# A nanobody against a GIY-YIG nuclease

A lone tryptophan, next to a glycine near the end of a β-strand, marks this site on a GIY-YIG nuclease family protein from Hyphomicrobiales. Beside the strand lies a helix bearing leucines and an arginine.

Target: MANCPTDGGIYVLLARLEQPLTITRPRLAELEPGLYVYAGSAYGPGGLRSRLARHLRPDKPQRWHIDQITTRAETKYAIGWTDGKECELQAALAAGGNITYPLPGFGSSDCRSCPSHLLRIIL

Starting nanobody: DVQLVESGGGLVQAGGSLRVSCAASGRTSSVLVTGWFRQAPGKEREFVAAISLVTDSTYYADSVKGRFTISRDSAKNTVYLQMNSLKPEDTAVYYCAASNLVPDDGRLTESSFKYWGQGTQVTVSS

Computed backbone of the complex, before any changes:
């Protein structure tokens, strides 16, 4: 089999916060304890595996706004799919209901029609 | 879709070693965990080992810890199971399986794996 670039895709990070968490970027906010879902995509070099490896490491320099959350979450899960569009993934997650957007506009700079790519599940 | 092909099975004497391989092909970018299950005649399929292709974390069933080592070669999209100190009770069909889920706590059930190979026979003689 020839060596091909890894195909890109979309992913969900699930993160459980057991303590309140103050974040500073993109703006000052406090996240309540709870279950958070983040929709993302990885179509650059390294694909899904490289992107998810970065997100799941507990000890890393903070480069993305989501790093403030993933470095503090007590439990993290990742699910990936080959291909797909991040905005459609966000819409599918939101369609389930029982969610809020604690950080409007978070992670959605390339998709202004989405309220946020960070969702909090209301149980 | 994703295809998994096992190789390297065979007959080996007790105390010996064998390495089985699982090569993945197709649309593999969402394969995030690869693992091995085995099934002896008349028994249920049981978990053996898994490796996260994202974190490189490894997981082993208690019955194989210290004897089996799972590893990978990402350039070849291949996962290996090195089986040392083999015992007759290790005799089984070994199945490669792949998942698009990475749990933080390493808990994966058989239902977490979406793709399965056809299996390779490992027979350990006394």
């Amino acid at each position: 089999m020839a060596n091909c670039p890894t195909d890109g895709g979309i992913y969900v990070l699930l993160a459980r916060l057991e303590q309140p968490l103050t974040i500073t970027r993109p703006r000052l906010a406090e996240l309540e304890p709870g279950l958070y879902v983040y929709a993302g995509s990885a179509y650059g070099p390294g694909g899904l595996r490289s992107r998810l490896a970065r997100h799941l490491r507990p000890d890393k320099p903070q480069r993305w706004h989501i790093d403030q959350i993933t470095t503090r979450a007590e439990t993290k899960y990742a699910i990936g799919w080959t291909d797909g569009k991040e905005c459609e993934l966000q819409a599918a997650l939101a369609a389930g209901g029982n969610i809020t957007y604690p950080l409007p506009g978070f992670g959605s700079s390339d998709c202004r029609s989405c309220p946020s790519h960070l969702l909090r599940i209301i149980l | 879709d994703v295809q998994l092909v096992e190789s390297g099975g065979g007959l080996v004497q007790a105390g010996g070693s064998l390495r089985v391989s699982c090569a993945a092909s197709g649309r593999t970018s969402s394969v995030l965990v690869t693992g091995w299950f085995r099934q002896a005649p008349g028994k249920e399929r049981e978990f053996v080992a898994a490796i996260s292709l994202v974190t490189d974390s490894t997981y082993y069933a208690d019955s194989v810890k210290g004897r089996f080592t799972i590893s990978r070669d990402s350039a070849k999209n291949t996962v290996y199971l090195q089986m040392n100190s083999l015992k007759p009770e290790d005799t089984a069909v070994y199945y490669c399986a792949a998942s698009n889920l990475v749990p933080d706590d390493g808990r994966l059930t058989e239902s977490s794996f979406k793709y399965w190979g056809q299996g390779t026979q490992v027979t350990v003689s006394s």

Residues are numbered sequentially along each chain. The binder's CDR3 ran along the target strand from Thr75 to Gly80, CDR1 met Trp81 and its surroundings, and CDR2 lay against the helix. All structures were computed, and every effect on binding was inferred from them rather than measured.

## S30N, V31Y, V102L and P103S

In the starting binder, Ser30 touched the target's Trp81 and Thr82, Val31 made a backbone hydrogen bond to Arg49, Val102 met Leu56 and Ala78, and Pro103 rested on Tyr77. According to the model, mutating all four likely weakened binding greatly. No reliable pose emerged, so no single mutation could be blamed.

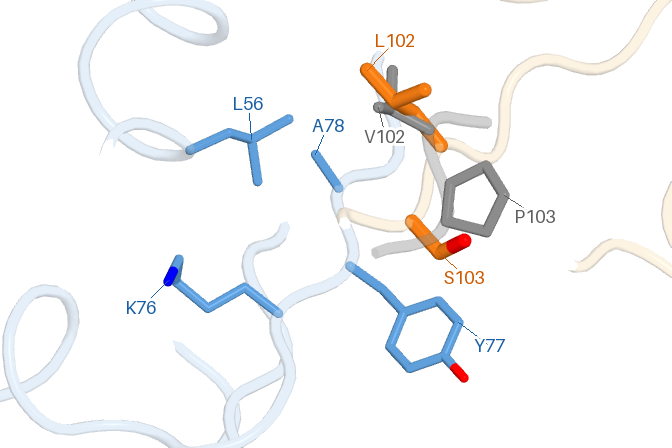
V102L and P103S near target Leu56, Tyr77 and Ala78, with old side chains gray, new ones orange and target residues blue. Here and below, any dashes link polar atoms that lie close in one sampled model; a bond that most other predictions lack is treated as absent in the text.

## L53D and N100L

The binder's Leu53 lay against target Arg49, and its Asn100 hydrogen-bonded to Gly80. Replacing both was likely a large setback. The variant could not be placed with confidence, leaving no evidence that the aspartate paired with Arg49.

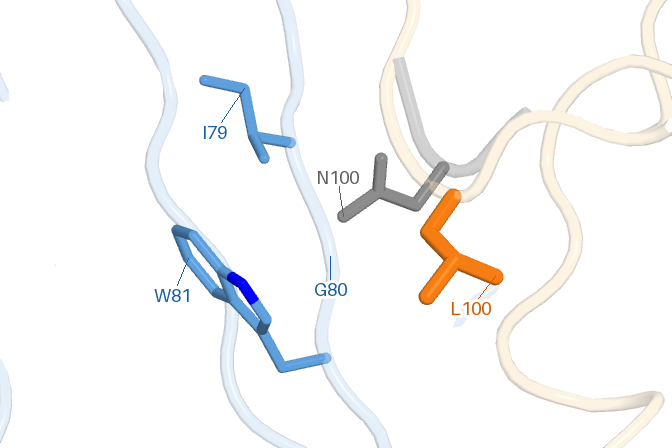
N100L, overlaid on the earlier pose, near target Ile79, Gly80 and Trp81.

## P103S

Here only Pro103, the CDR3 residue on target Tyr77, changed. The binder ended up with better predicted binding, and this variant became the running best.

Serine kept the Tyr77 contact. The binder's Leu101 gained Tyr77, Val102 packed on Ala78, and Asp104 bonded to the Lys76 backbone, although Ser30 lost its backbone bond to Thr82. Removing proline's ring probably let the loop settle along the target strand.

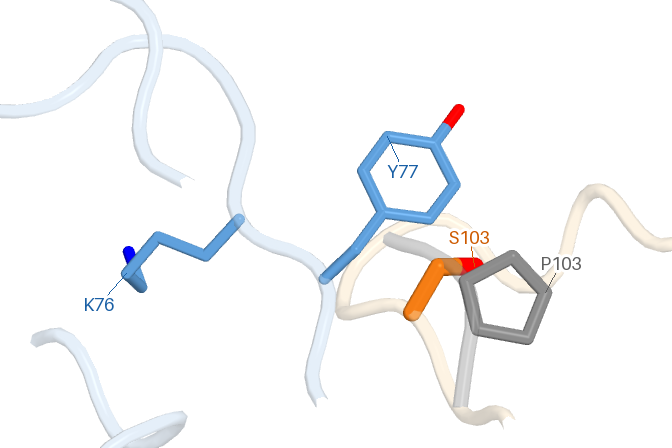
P103S beside target Lys76 and Tyr77.

## S30A and D105R

The binder's Ser30 lay on target Trp81, while Asp105 only grazed Thr75 and Tyr77. The model suggested that the pair enhanced binding, and both mutations were carried forward.

Ala30 still touched Trp81, so that contact needed no hydroxyl. Arg105 hydrogen-bonded to the backbone of target Glu74, extending the interface along the strand. That bond was a plausible source of the gain, but neither mutation was tried alone.

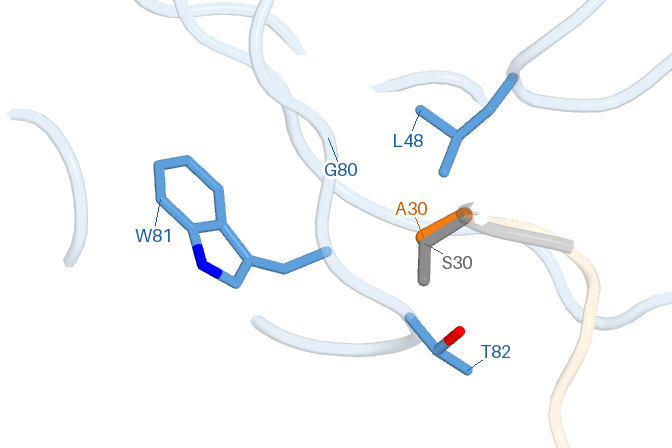
S30A among target Leu48, Gly80, Trp81 and Thr82.

## S29R, L53F, V54P and D104R

In the running best, Ser29 contacted the target's Asp7 and Thr82, Leu53 and Val54 covered the helix, and Asp104 formed a salt bridge with Lys76. The four mutations were likely a major setback. No dependable pose was found. Added bulk, a proline in CDR2 or a positive charge facing Lys76 could each have contributed.

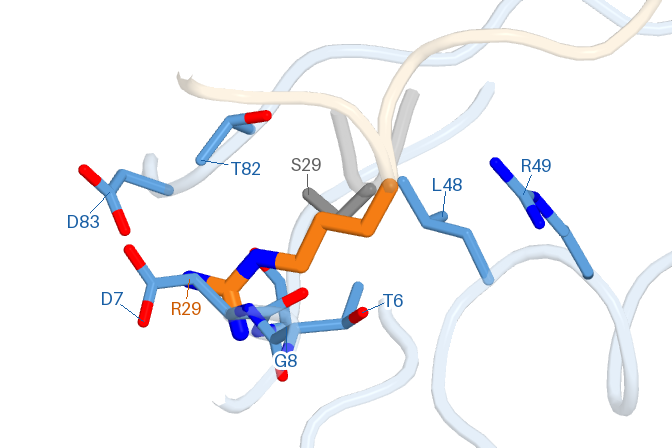
S29R, overlaid on the earlier pose, near target Asp7, Thr82 and Asp83.

## R27N and V54I

The binder's Arg27 leaned on target Thr82 and formed a salt bridge with Asp83, while Val54 touched Leu52 and Ala53. With both mutated, predicted binding was worse.

Ile54 spread farther over the helix, adding Arg49 and Leu56. Asn27 kept Thr82 but lost the salt bridge, and that loss may have outweighed the extra packing.

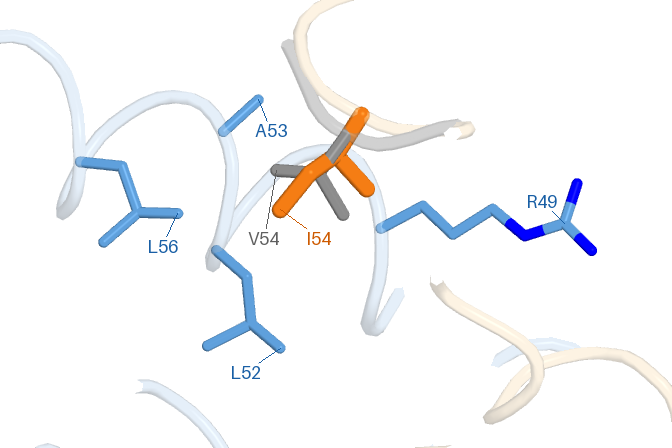
V54I against target Arg49, Leu52, Ala53 and Leu56.

## N100Q and V102E

The binder's Asn100 bonded to target Gly80, and Val102 packed on Leu56 and Ala78. By the model's account, these mutations likely diminished binding sharply.

Gln100 preserved the bonds to Gly80. Glu102 kept its backbone bond to Ala78 but lost both packing contacts. A carboxylate probably suited this nonpolar patch poorly, and new contacts from the binder's Leu32 to target Ala78 and Ile79 did not make up the difference.

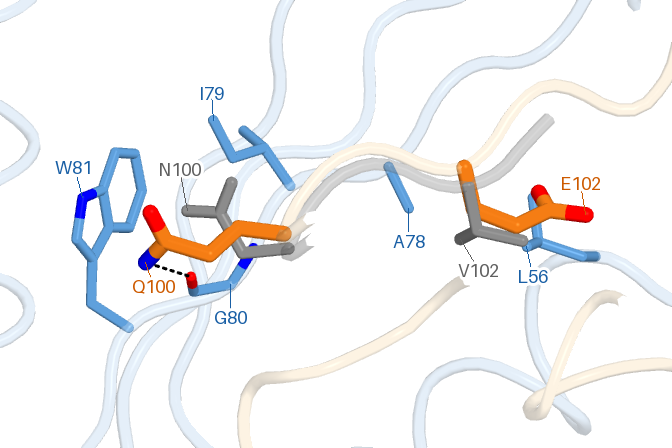
N100Q and V102E near target Leu56, Ala78 and Gly80.

## N100L

The binder's Asn100 held the backbone of target Gly80 through both its main chain and its side chain. Leucine alone in this position was likely a setback.

The main-chain bond survived, and binder Ala30 gained a contact with Gly80, but leucine had no amide for the side-chain bond, which probably explained the loss. The steeper decline when L53D accompanied it hinted that Asp53 was also harmful, although the background differed.

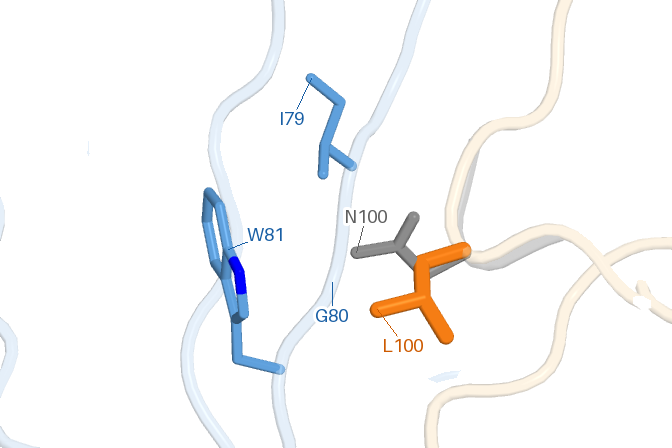
N100L beside target Ile79, Gly80 and Trp81.

## D104S

The binder's Asp104 touched target Thr75 and engaged Lys76 through packing, hydrogen bonds and a salt bridge. With serine there, the binder was predicted to bind about as well as before, and the running best kept its aspartate.

Ser104 retained the packing and backbone bonds to Lys76. The salt bridge and Thr75 contact disappeared, as did the bond from Arg105 to target Glu74. Strand pairing apparently mattered more here than charge.

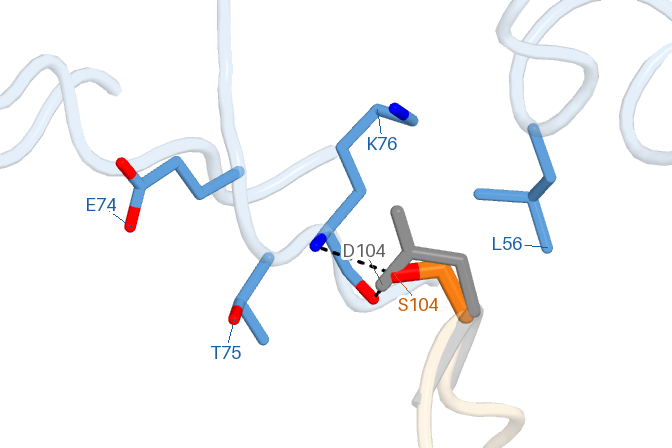
D104S near target Glu74, Thr75 and Lys76.

## L53W and L101K

The binder's Leu53 rested on target Arg49, and Leu101 on Tyr77 and Ile79. The model indicated that this pair likely weakened binding severely. It gave no trustworthy pose, so the cause remained open: tryptophan may have crowded the helix, or lysine may have brought charge onto a hydrophobic surface.

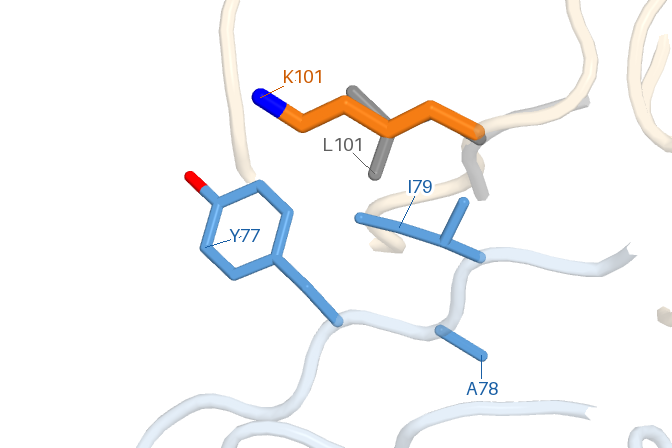
L101K, overlaid on the earlier pose, near target Tyr77, Ala78 and Ile79.

## S103T and R105Y

The binder's Ser103 touched target Tyr77, and Arg105 bonded to Glu74. Mutating them together was likely a large step backward.

The pose shifted. Thr103 moved to Ala78 and Ile79, and Tyr105 to Tyr77 and Ile79, suggesting that CDR3 had slipped along the strand. CDR1 gained polar contacts with target Asp7 but lost others with Thr82 and Arg49. The new contacts seemed a poor exchange for the original alignment.

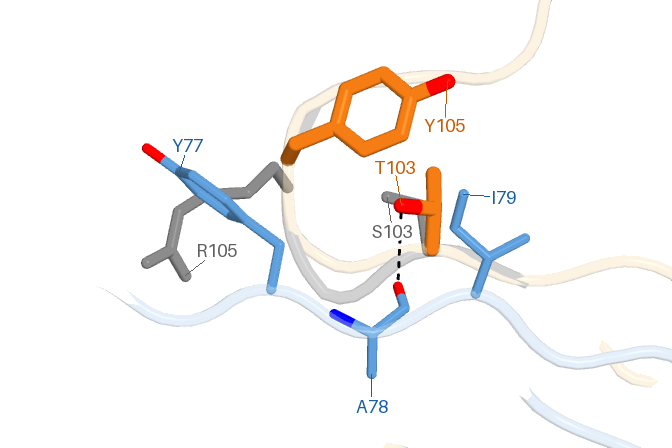
S103T and R105Y near target Tyr77, Ala78 and Ile79, with the old binder overlaid on the new pose.

## S29G and V54E

The binder's Ser29 contacted target Asp7 and Thr82, and Val54 sat on Leu52 and Ala53. After these mutations, expected binding was far worse, and the pose was uncertain. Glycine may have loosened CDR1, while glutamate would have faced a nonpolar stretch of helix.

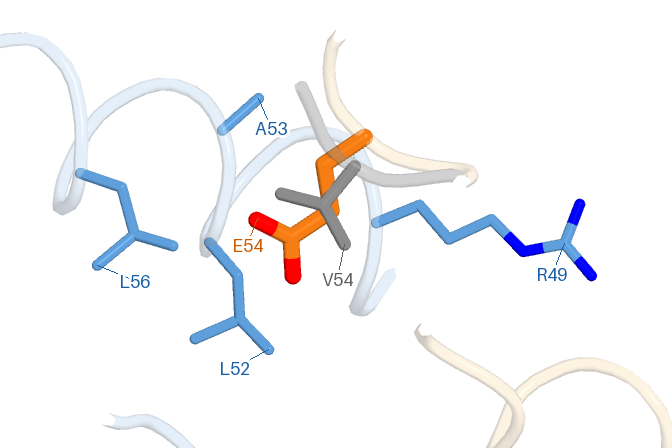
V54E, overlaid on the earlier pose, near target Arg49, Leu52 and Ala53.

## S29R, A30V, N100D and S103Y

These binder positions touched the target's Asp7 and Thr82, Trp81, Gly80 and Tyr77, respectively. In the model, the combination greatly diminished binding.

Arg29 scarcely reached Asp7, Val30 moved to Thr82, Asp100 lost the bonds to Gly80, and Tyr103 found no stable partner. Larger side chains and the loss of asparagine's hydrogen-bond donor may have unseated both loops.

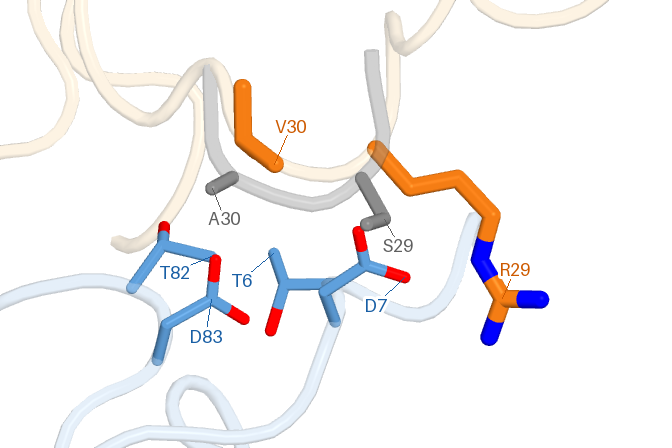
S29R and A30V near target Asp7, Thr82 and Asp83, with the old binder overlaid on the new pose.

## R27Q, S29Y, N100Q and V102D

The binder's Arg27 and Ser29 engaged the target's Asp7, Thr82 and Asp83, while Asn100 and Val102 held Gly80, Ala78 and Leu56. The set was likely a severe setback and produced no credible pose. It echoed earlier losses by removing the charge at 27 and putting an acid at 102, without isolating either effect.

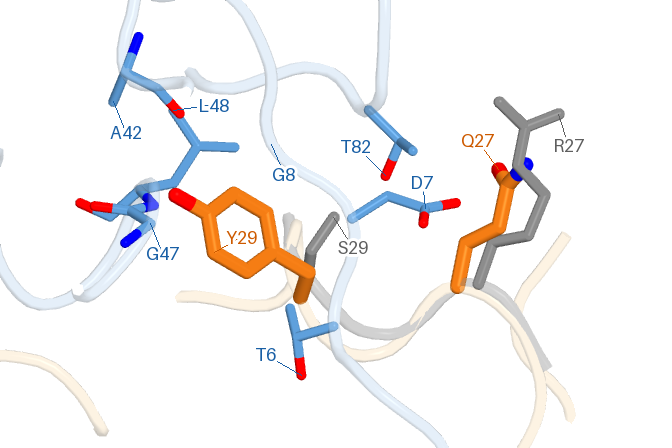
S29Y and R27Q, overlaid on the earlier pose, near target Asp7, Leu48 and Thr82.

## S29A, L32F, S52N and T55L

The binder's Ser29 contacted target Asp7 and Thr82, Leu32 touched Leu52, and Thr55 touched Leu56. Its Ser52 had no lasting partner. With all four mutated, predicted binding improved, and the variant became the running best.

Phe32 reached target Leu48, Arg49, Leu52 and Gly80, bridging helix and strand. Leu55 stayed on Leu56, Ala29 kept Asp7 but lost the Thr82 bond, and Asn52 remained unengaged. Elsewhere, the binder's Ser103 gained a bond to the Lys76 backbone and Thr28 lost one to Arg49. The aromatic ring offered the readiest explanation, though it was never tried alone.

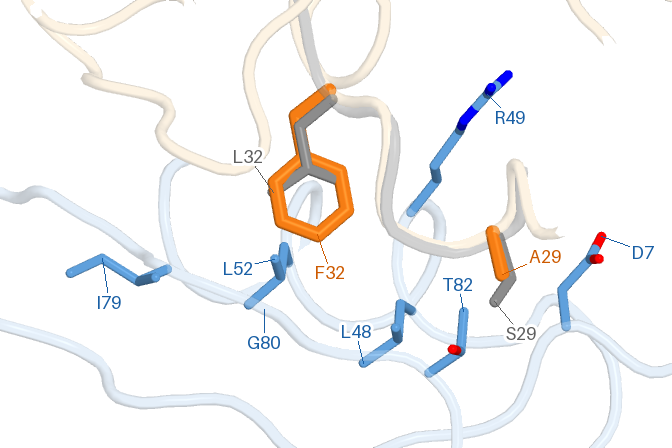
L32F and S29A among target Asp7, Leu48, Arg49, Leu52 and Gly80.

## What the target favored

The best design overall carried S29A, S30A, L32F, S52N, T55L, P103S and D105R. Its modelled interface was confident, and its predicted binding far exceeded that of the starting nanobody.

Final nanobody: DVQLVESGGGLVQAGGSLRVSCAASGRTAAVFVTGWFRQAPGKEREFVAAINLVLDSTYYADSVKGRFTISRDSAKNTVYLQMNSLKPEDTAVYYCAASNLVSDRGRLTESSFKYWGQGTQVTVSS

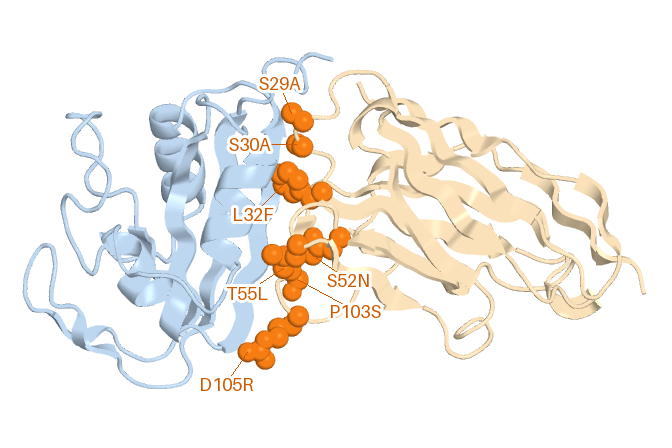
The final complex, with the target pale blue, the binder pale orange and side chains that differ from the start shown as orange spheres.

The predictions favored a CDR3 paired with the target's backbone at Lys76, Ala78 and Gly80. That meant asparagine at binder position 100, nonpolar side chains at 101 and 102, and serine in preference to proline at 103. The charge at 104 appeared dispensable, and arginine at 105 reached target Glu74.

On evidence from grouped mutations, they also favored arginine at binder position 27 facing target Asp83, alanines at 29 and 30, phenylalanine at 32 between helix and strand, and aliphatic residues at 53 to 55 over the helix. The changes to avoid were loss of the side-chain hydrogen bond at 100 and, less certainly, bulk at 29 or 103 and charge at the nonpolar positions 53, 54, 101 and 102.